The target is a polymerase nucleotidyl transferase domain-containing protein from the Patescibacteria group, or possibly one domain of it: MTKGQINEQMNYWKISGERNWKATERVPKKIEKKITDYIRILRADKLPIREVILFGSYAKGKQREYSDIDLCVISPKFKDPFDAMQYLWVKRADDNTPTIEPVGFSLKDFKEGSALIKEIKRTGVRIM

The starting binder is an antibody Fv: VH: QVQLVQSGAEVKKPGASVKVSCKGSGYTFTDYYYHWVRQAPGQRLEWIGEIDAEDGATRYNQKFKGRVTLTVDISASTAYMELSSLRSEDTAVYYCAREYFVRNYFEIWGQGTLVTVSS VL: DVVMTQSPLSLPVTPGEPASISCRSSQSLQLGKGVILLNWYLQKPGQSPQLLIYGLSRRASGVPDRFSGSGSGTDFTLKISRVEAEDVGVYYCMQSRQYPRTFGQGTKVEIK

This is the structural model for those sequences.
């Protein structure tokens, strides 16, 4: 891995941590609305949300018309990633294309990392 | 050890009320939803309702709405189910069960409380 | 309400042989790709129900790998690859897709 690749990942997290609202300006407005509506549902269900990260094709700007919306939700209430994913799927408002495909992690698991978490950190755009 | 311990068996007359307790220990009580499920003799399991221990929010099976009240006492780590206007058909074993914040399955059940309604 | 229908309601078994229990829902329990909100419980004689399988196919902690769940849409199956004496009891499917939560009638598994 070159220094440039490492620096790009480090710069992303610094920018996202400081200006997460600006990162959402690069997401199509239709997609932003779906994400915002979803977060509202999670908050109405009293899920404590630490972070929401958009990743995958929309985060990289490589989306096609029907690309799924890959979201990572970080909450202190999540323990097992399978249960977290299942909960997050239950809370989707509808199944209309493009669909939200959520994953969920605890703060601890997100810090410790996995192959998926490393990809999320590398490509992701912090929404909140 | 994680467990749910319910109050003892009750014998009631028609028209009375019963209040069953379900005490949780060995874990953070407010992280869970508490469900109540009953089983009359020879019958399937029947979901009565749930309560969110964090804020007391409830959801009831419409079959029981108006006769059942679910409450929690956070300081005692205890959930309660009160069933009023008892009839002989309410004779059953009543279970509490917990569901961690993610509402998909009942992971731990109490031992059950037999409520007998007879003249 | 989602109606859950189990078959058979009584299942006499010989130890060491496989067993299969069917559960059908009146509505789909599937949420998008890979999320199916069907659970299985076992109530052993004289005991409260205990979780066996959740999310269609995930075994609960301590459940032996001879238990497996499968299915799609509205048709679900619990399999016991090799029945043991300790497996006797009543098996229930439950859906958590909608409120109220609803259970099947139960399948009583007992030794012949």
């Amino acid at each position: 891995m070159t220094k440039g690749q490492i620096n790009e990942q480090m710069n992303y997290w610094k920018i996202s941590g400081e200006r997460n609202w600006k990162a959402t300006e690069r997401v199509p407005k239709k997609i932003e609305k779906k994400i915002t509506d979803y977060i509202r549902i999670l908050r109405a269900d009293k899920l404590p949300i630490r972070e929401v990260i958009l990743f995958g094709s929309y985060a990289k700007g490589k989306q096609r018309e029907y690309s799924d919306i890959d979201l990572c939700v970080i909450s202190p209430k999540f323990k097992d990633p399978f249960d977290a994913m299942q909960y997050l799927w239950v809370k989707r408002a509808d199944d209309n294309t493009p669909t939200i495909e959520p994953v969920g992690f605890s703060l601890k698991d997100f810090k410790e990392g996995s192959a998926l978490i490393k990809e999320i950190k590398r490509t992701g755009v912090r929404i909140m | 050890q994680v467990q749910l311990v319910q109050s003892g068996a009750e014998v009631k007359k028609p028209g009375a009320s019963v209040k069953v307790s379900c005490k949780g220990s060995g874990y953070t009580f407010t992280d869970y939803y508490y469900h109540w499920v009953r089983q009359a003799p020879g019958q399937r399991l029947e979901w009565i309702g749930e309560i969110d221990a964090e804020d007391g929010a409830t959801r009831y099976n419409q079959k029981f709405k108006g006769r059942v009240t679910l409450t929690v006492d956070i300081s005692a780590s205890t959930a309660y189910m009160e069933l009023s206007s008892l009839r002989s058909e309410d004779t059953a074993v009543y279970y509490c069960a917990r569901e961690y914040f993610v509402r998909n399955y009942f992971e731990i059940w109490g031992q059950g409380t037999l409520v007998t309604v007879s003249s | 309400d989602v109606v859950m229908t189990q078959s058979p309601l009584s299942l006499p078994v010989t130890p060491g042989e496989p067993a299969s229990i069917s559960c059908r829902s009146s509505q789909s329990l599937q949420l998008g790709k890979g999320v199916i909100l069907l659970n299985w419980y076992l109530q052993k004689p004289g005991q409260s129900p205990q979780l066996l399988i959740y999310g269609l196919s995930r075994r609960a902690s301590g459940v032996p790998d001879r238990f497996s769940g499968s299915g799609s849409g509205t048709d679900f199956t619990l399999k016991i690859s090799r029945v043991e004496a300790e497996d006797v009891g009543v098996y229930y499917c439950m859906q958590s897709r909608q409120y109220p939560r609803t259970f099947g009638q139960g399948t009583k598994v007992e030794i012949k």

The site centres on a helical stretch of the target carrying Phe82, Asp83, Met85, Gln86, Tyr87, Trp89 and Val90, bordered by loop residues including Lys46, Leu47 and Lys77 to Asp80, and by Glu101 on a strand. Binder residues are marked heavy or light and numbered sequentially along each chain. All structures and outcomes here are predicted by computation, and none comes from an experiment.

The first step, light L31Q in CDR-L1, underperforms the starting design in silico. It exchanges a hydrophobic side chain for a polar amide, but neither design is placed reliably on the target, so contacts cannot explain the difference.

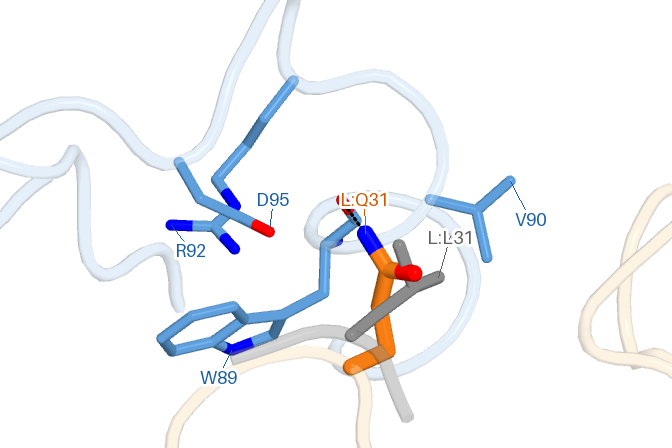
Light L31Q with target Trp89, Val90 and Arg92, showing the old side chain in gray, the new one in orange and the target residues in blue. The close-ups each come from a single predicted structure, whose polar contacts are dashed; the text goes by what most predictions agree on, which may be fewer bonds.

With heavy R103S in CDR-H3, the modelled interaction gets stronger. The antibody now takes a defined pose in which heavy Ser103 grazes target Asp83. Since serine contributes so little contact, the benefit may come from removing the long, charged arginine. This variant becomes the running best.

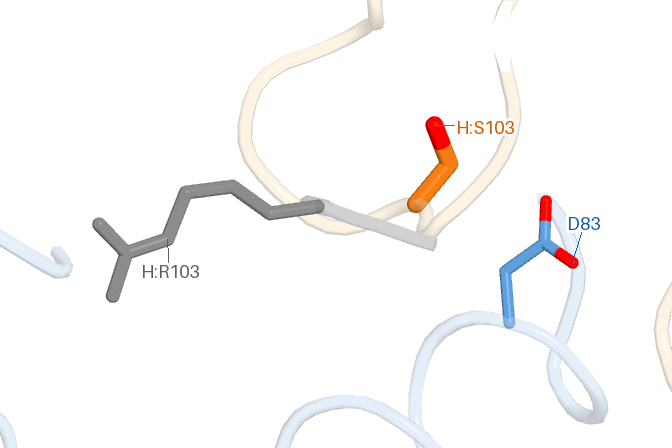
Heavy R103S beside target Asp83, with the old binder laid onto the new pose.

Pairing heavy F101G with heavy V102I makes predicted binding far weaker. In the running best, these CDR-H3 residues lie against the target, heavy Phe101 on Lys46, Leu47 and Lys77, and heavy Val102 on Lys77, Phe78 and Tyr87. The variant has no dependable pose. Glycine may loosen the loop or isoleucine may crowd it, but the two effects cannot be separated.

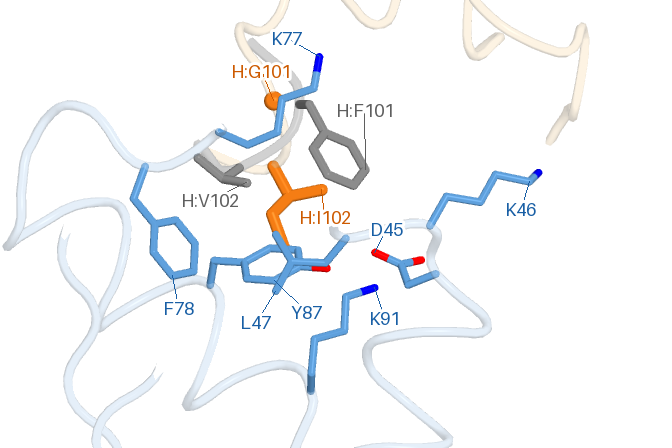
Heavy F101G and V102I laid onto the earlier pose, with target Lys46, Leu47, Lys77, Phe78 and Tyr87.

Heavy V102L, made alone, underperforms by a wide margin in silico. Valine's fit against target Lys77, Phe78 and Tyr87 gives way to an uncertain placement of the whole antibody. Both side chains are hydrophobic, which suggests that size or shape matters here.

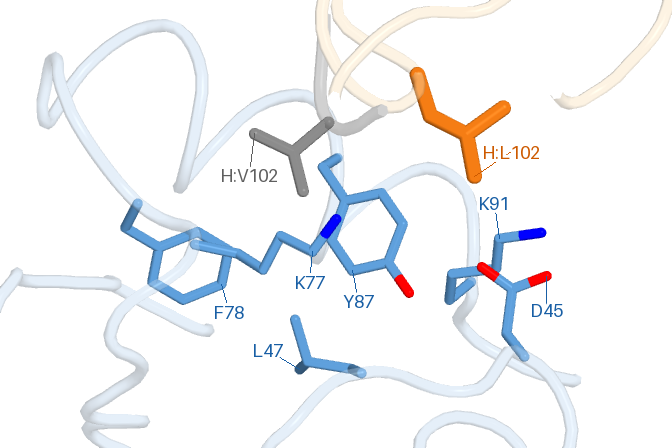
Heavy V102L among target Leu47, Lys77, Phe78 and Tyr87.

The next step combines light L31F and light G55Y, and the modelled interaction gets much weaker. Beforehand, light Leu31 rests on target Val90, while light Gly55 in CDR-L2 just reaches target Phe82 and Gln86. Afterwards no convincing pose remains. Either new ring could be too bulky for its place, and neither is kept.

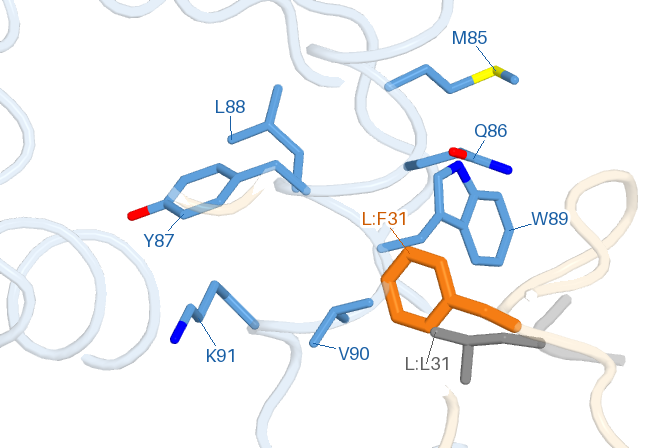
Light L31F laid onto the earlier pose, with target residues Met85 to Lys91.

Predicted binding is stronger with heavy F101P and heavy N104F together. Heavy Pro101 gives up the phenylalanine's packing and only skims target Lys77 and Tyr87, and a salt bridge from heavy Asp31 to target Lys77 is lost. However, where heavy Asn104 hardly met target Gln86, Tyr87 and Val90, heavy Phe104 sits firmly against all three. An aromatic ring plausibly suits this largely hydrophobic helix face, and proline may stiffen CDR-H3, though neither swap can be credited alone. Both join the running best.

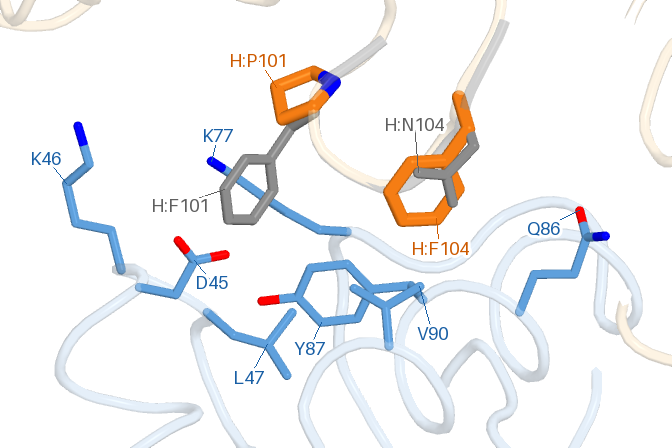
Heavy F101P and N104F with target Lys46, Leu47, Lys77, Gln86, Tyr87 and Val90.

Heavy S103R restores the original arginine and greatly weakens the modelled interaction. Heavy Ser103 by now forms a hydrogen bond to target Asp83. Arginine instead makes a salt bridge to Asp83, lies against it and target Lys79, and adds a backbone hydrogen bond with target Gln86, while heavy Tyr105 loses its hydrogen bond to Asp83. Accommodating arginine may cost the loop more than these contacts return, in keeping with the earlier result at this position. Serine stays.

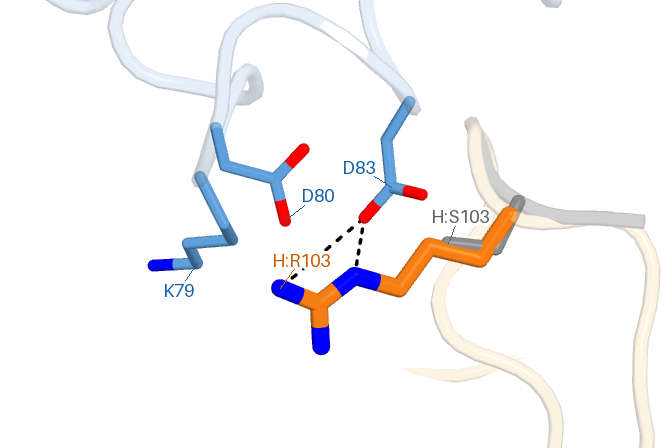
Heavy S103R with target Lys79, Asp80 and Asp83.

Heavy E99K, a charge reversal at the base of CDR-H3, far outperforms the running best in silico and is carried forward. Neither glutamate nor lysine touches the target consistently. Elsewhere, light Leu37 gains contact with target Val90, and heavy Ser103 loses its hydrogen bond to target Asp83. These small shifts do not explain so large a gain, which may arise indirectly through loop conformation or overall charge.

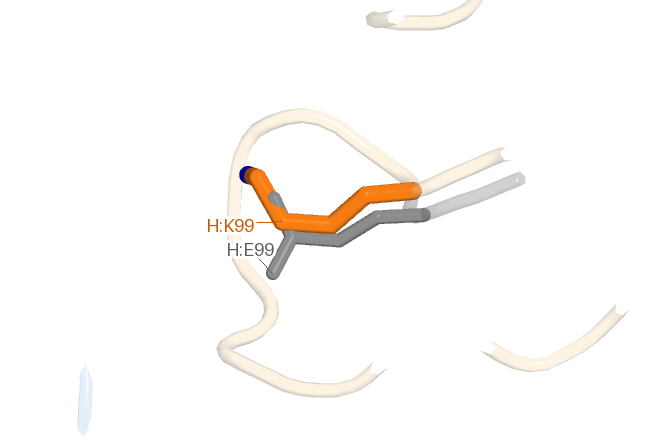
Heavy E99K, with no target residue near enough to be drawn.

When heavy S103N is combined with light G55R, predicted binding is much weaker. Heavy Ser103 had only brushed target Asp83, as light Gly55 had target Phe82 and Gln86, and with larger residues at both positions the antibody no longer settles into a clear pose. Space may be limited at either one.

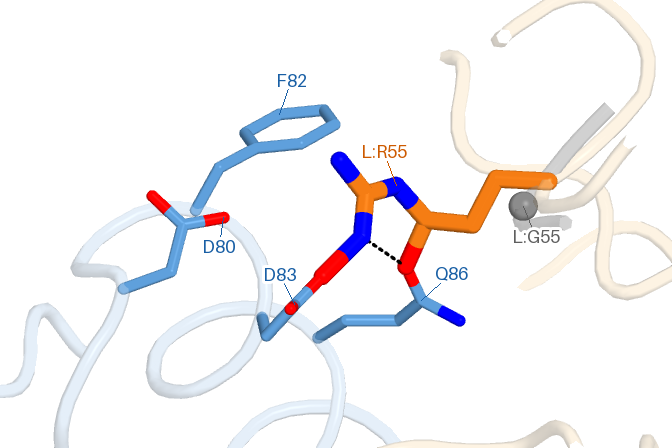
Light G55R with target Asp80, Phe82, Asp83 and Gln86.

Heavy V102L, now made on the updated running best, again underperforms severely in silico. This time a pose survives, with leucine keeping valine's contacts to target Lys77, Phe78 and Tyr87 and also reaching Leu47. Meanwhile light Lys33 leaves target Trp89 and gains a salt bridge to target Asp68. The longer side chain may therefore shift the antibody at the expense of packing elsewhere.

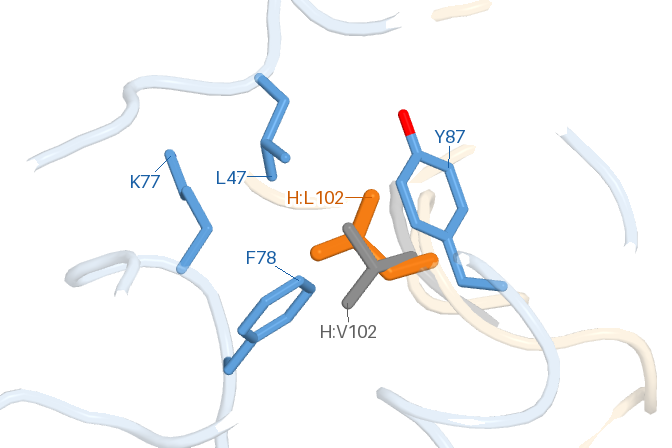
Heavy V102L with target Leu47, Lys77, Phe78 and Tyr87.

Light V35I in CDR-L1 leaves predicted binding essentially unchanged. Valine lies against target Gln86 and Trp89, and isoleucine holds both while extending to Met85. There seems to be room for the extra carbon but no reward for it, so the running best keeps valine.

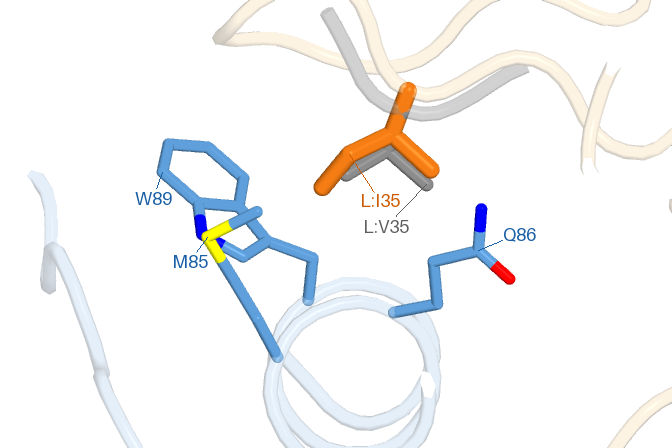
Light V35I with target Met85, Gln86 and Trp89.

A step joining heavy V102I and light K33R performs about as well as the running best in silico. Heavy Ile102 retains target Phe78 and Tyr87 but trades Lys77 for Asp83. Light Arg33, like the lysine, lies along target Trp89 and pairs with target Glu101, while light Leu37 loses contact with target Gln86. Isoleucine shares valine's branching near the backbone, which may be why it appears tolerated where leucine is not, although the two swaps could offset each other. Neither is adopted.

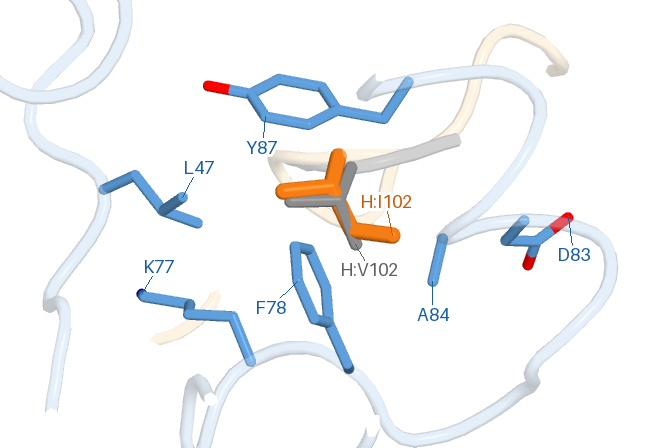
Heavy V102I with target Lys77, Phe78, Asp83 and Tyr87.

The modelled interaction gets far weaker with light G55E. Glycine's glancing contact with target Phe82 and Gln86 is replaced by an unresolved pose. Glutamate might be repelled by target Asp80 and Asp83, but variants carrying tyrosine or arginine here also lose their pose. Lack of room would fit all three, though only glutamate is tested alone.

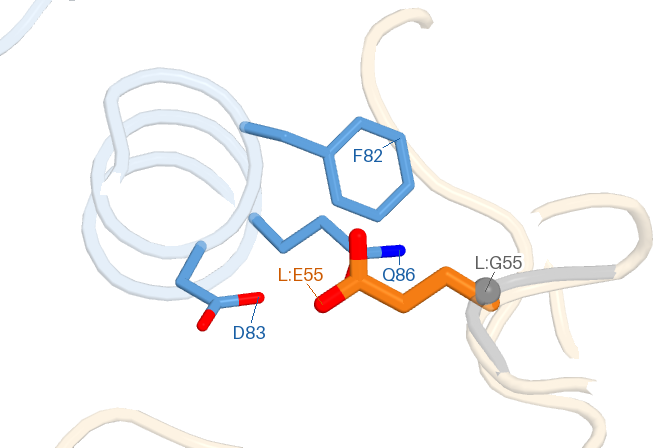
Light G55E laid onto the earlier pose, with target Phe82, Asp83 and Gln86.

Heavy Y105R in CDR-H3 makes no appreciable difference to predicted binding. Tyrosine leans on target Asp83 and hydrogen-bonds to it, whereas arginine forms a salt bridge with it, and heavy Val102 comes into contact with the same aspartate. The two ways of engaging the carboxylate appear roughly equivalent, and tyrosine remains.

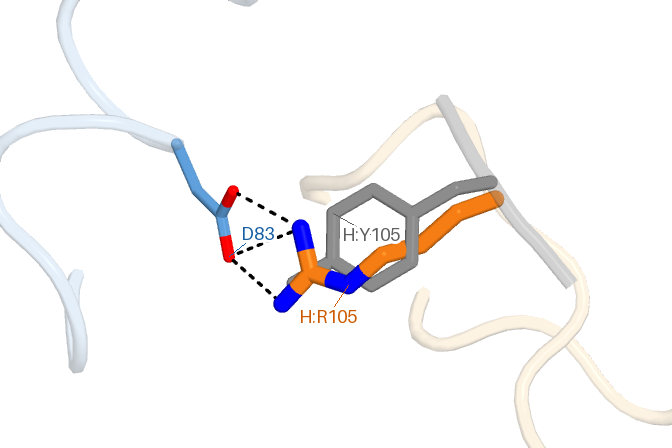
Heavy Y105R beside target Asp83.

The best design overall carries heavy E99K, F101P, R103S and N104F, with the light chain unchanged. It far outperforms the start in silico and has a confidently predicted interface. Its sequence is: VH: QVQLVQSGAEVKKPGASVKVSCKGSGYTFTDYYYHWVRQAPGQRLEWIGEIDAEDGATRYNQKFKGRVTLTVDISASTAYMELSSLRSEDTAVYYCARKYPVSFYFEIWGQGTLVTVSS VL: DVVMTQSPLSLPVTPGEPASISCRSSQSLQLGKGVILLNWYLQKPGQSPQLLIYGLSRRASGVPDRFSGSGSGTDFTLKISRVEAEDVGVYYCMQSRQYPRTFGQGTKVEIK

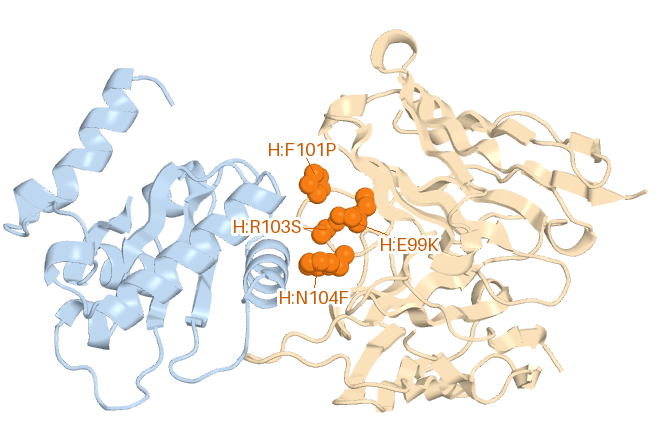
The whole final complex, with the target in pale blue, the binder in pale orange and the side chains that differ from the start as orange spheres.

Against this target, the predictions favor closely fitted hydrophobic side chains over the helix and its adjoining loop. Heavy 102 suits a compact, beta-branched residue against target Lys77, Phe78 and Tyr87. Heavy Phe104, introduced alongside heavy Pro101, covers target Gln86, Tyr87 and Val90. Light Leu31, Val35 and Leu37 supply aliphatic packing across target Gln86, Trp89 and Val90, and light Tyr54, a framework residue, meets target Phe82.

Around this core, the favored design matches charges. Heavy Asp52 and Asp55 pair with target Lys46, light Arg58 with target Asp80, and a long basic residue at light 33 with target Glu101. Heavy Tyr100 hydrogen-bonds to the backbone of target Lys77, and either tyrosine or arginine at heavy 105 serves target Asp83. The predictions also prefer lysine to glutamate at heavy 99, and small residues at heavy 103 and light 55, namely serine and glycine. They argue against enlarging light Gly55, and against leucine at heavy 102 or arginine at heavy 103, both of which can add contacts yet weaken predicted binding.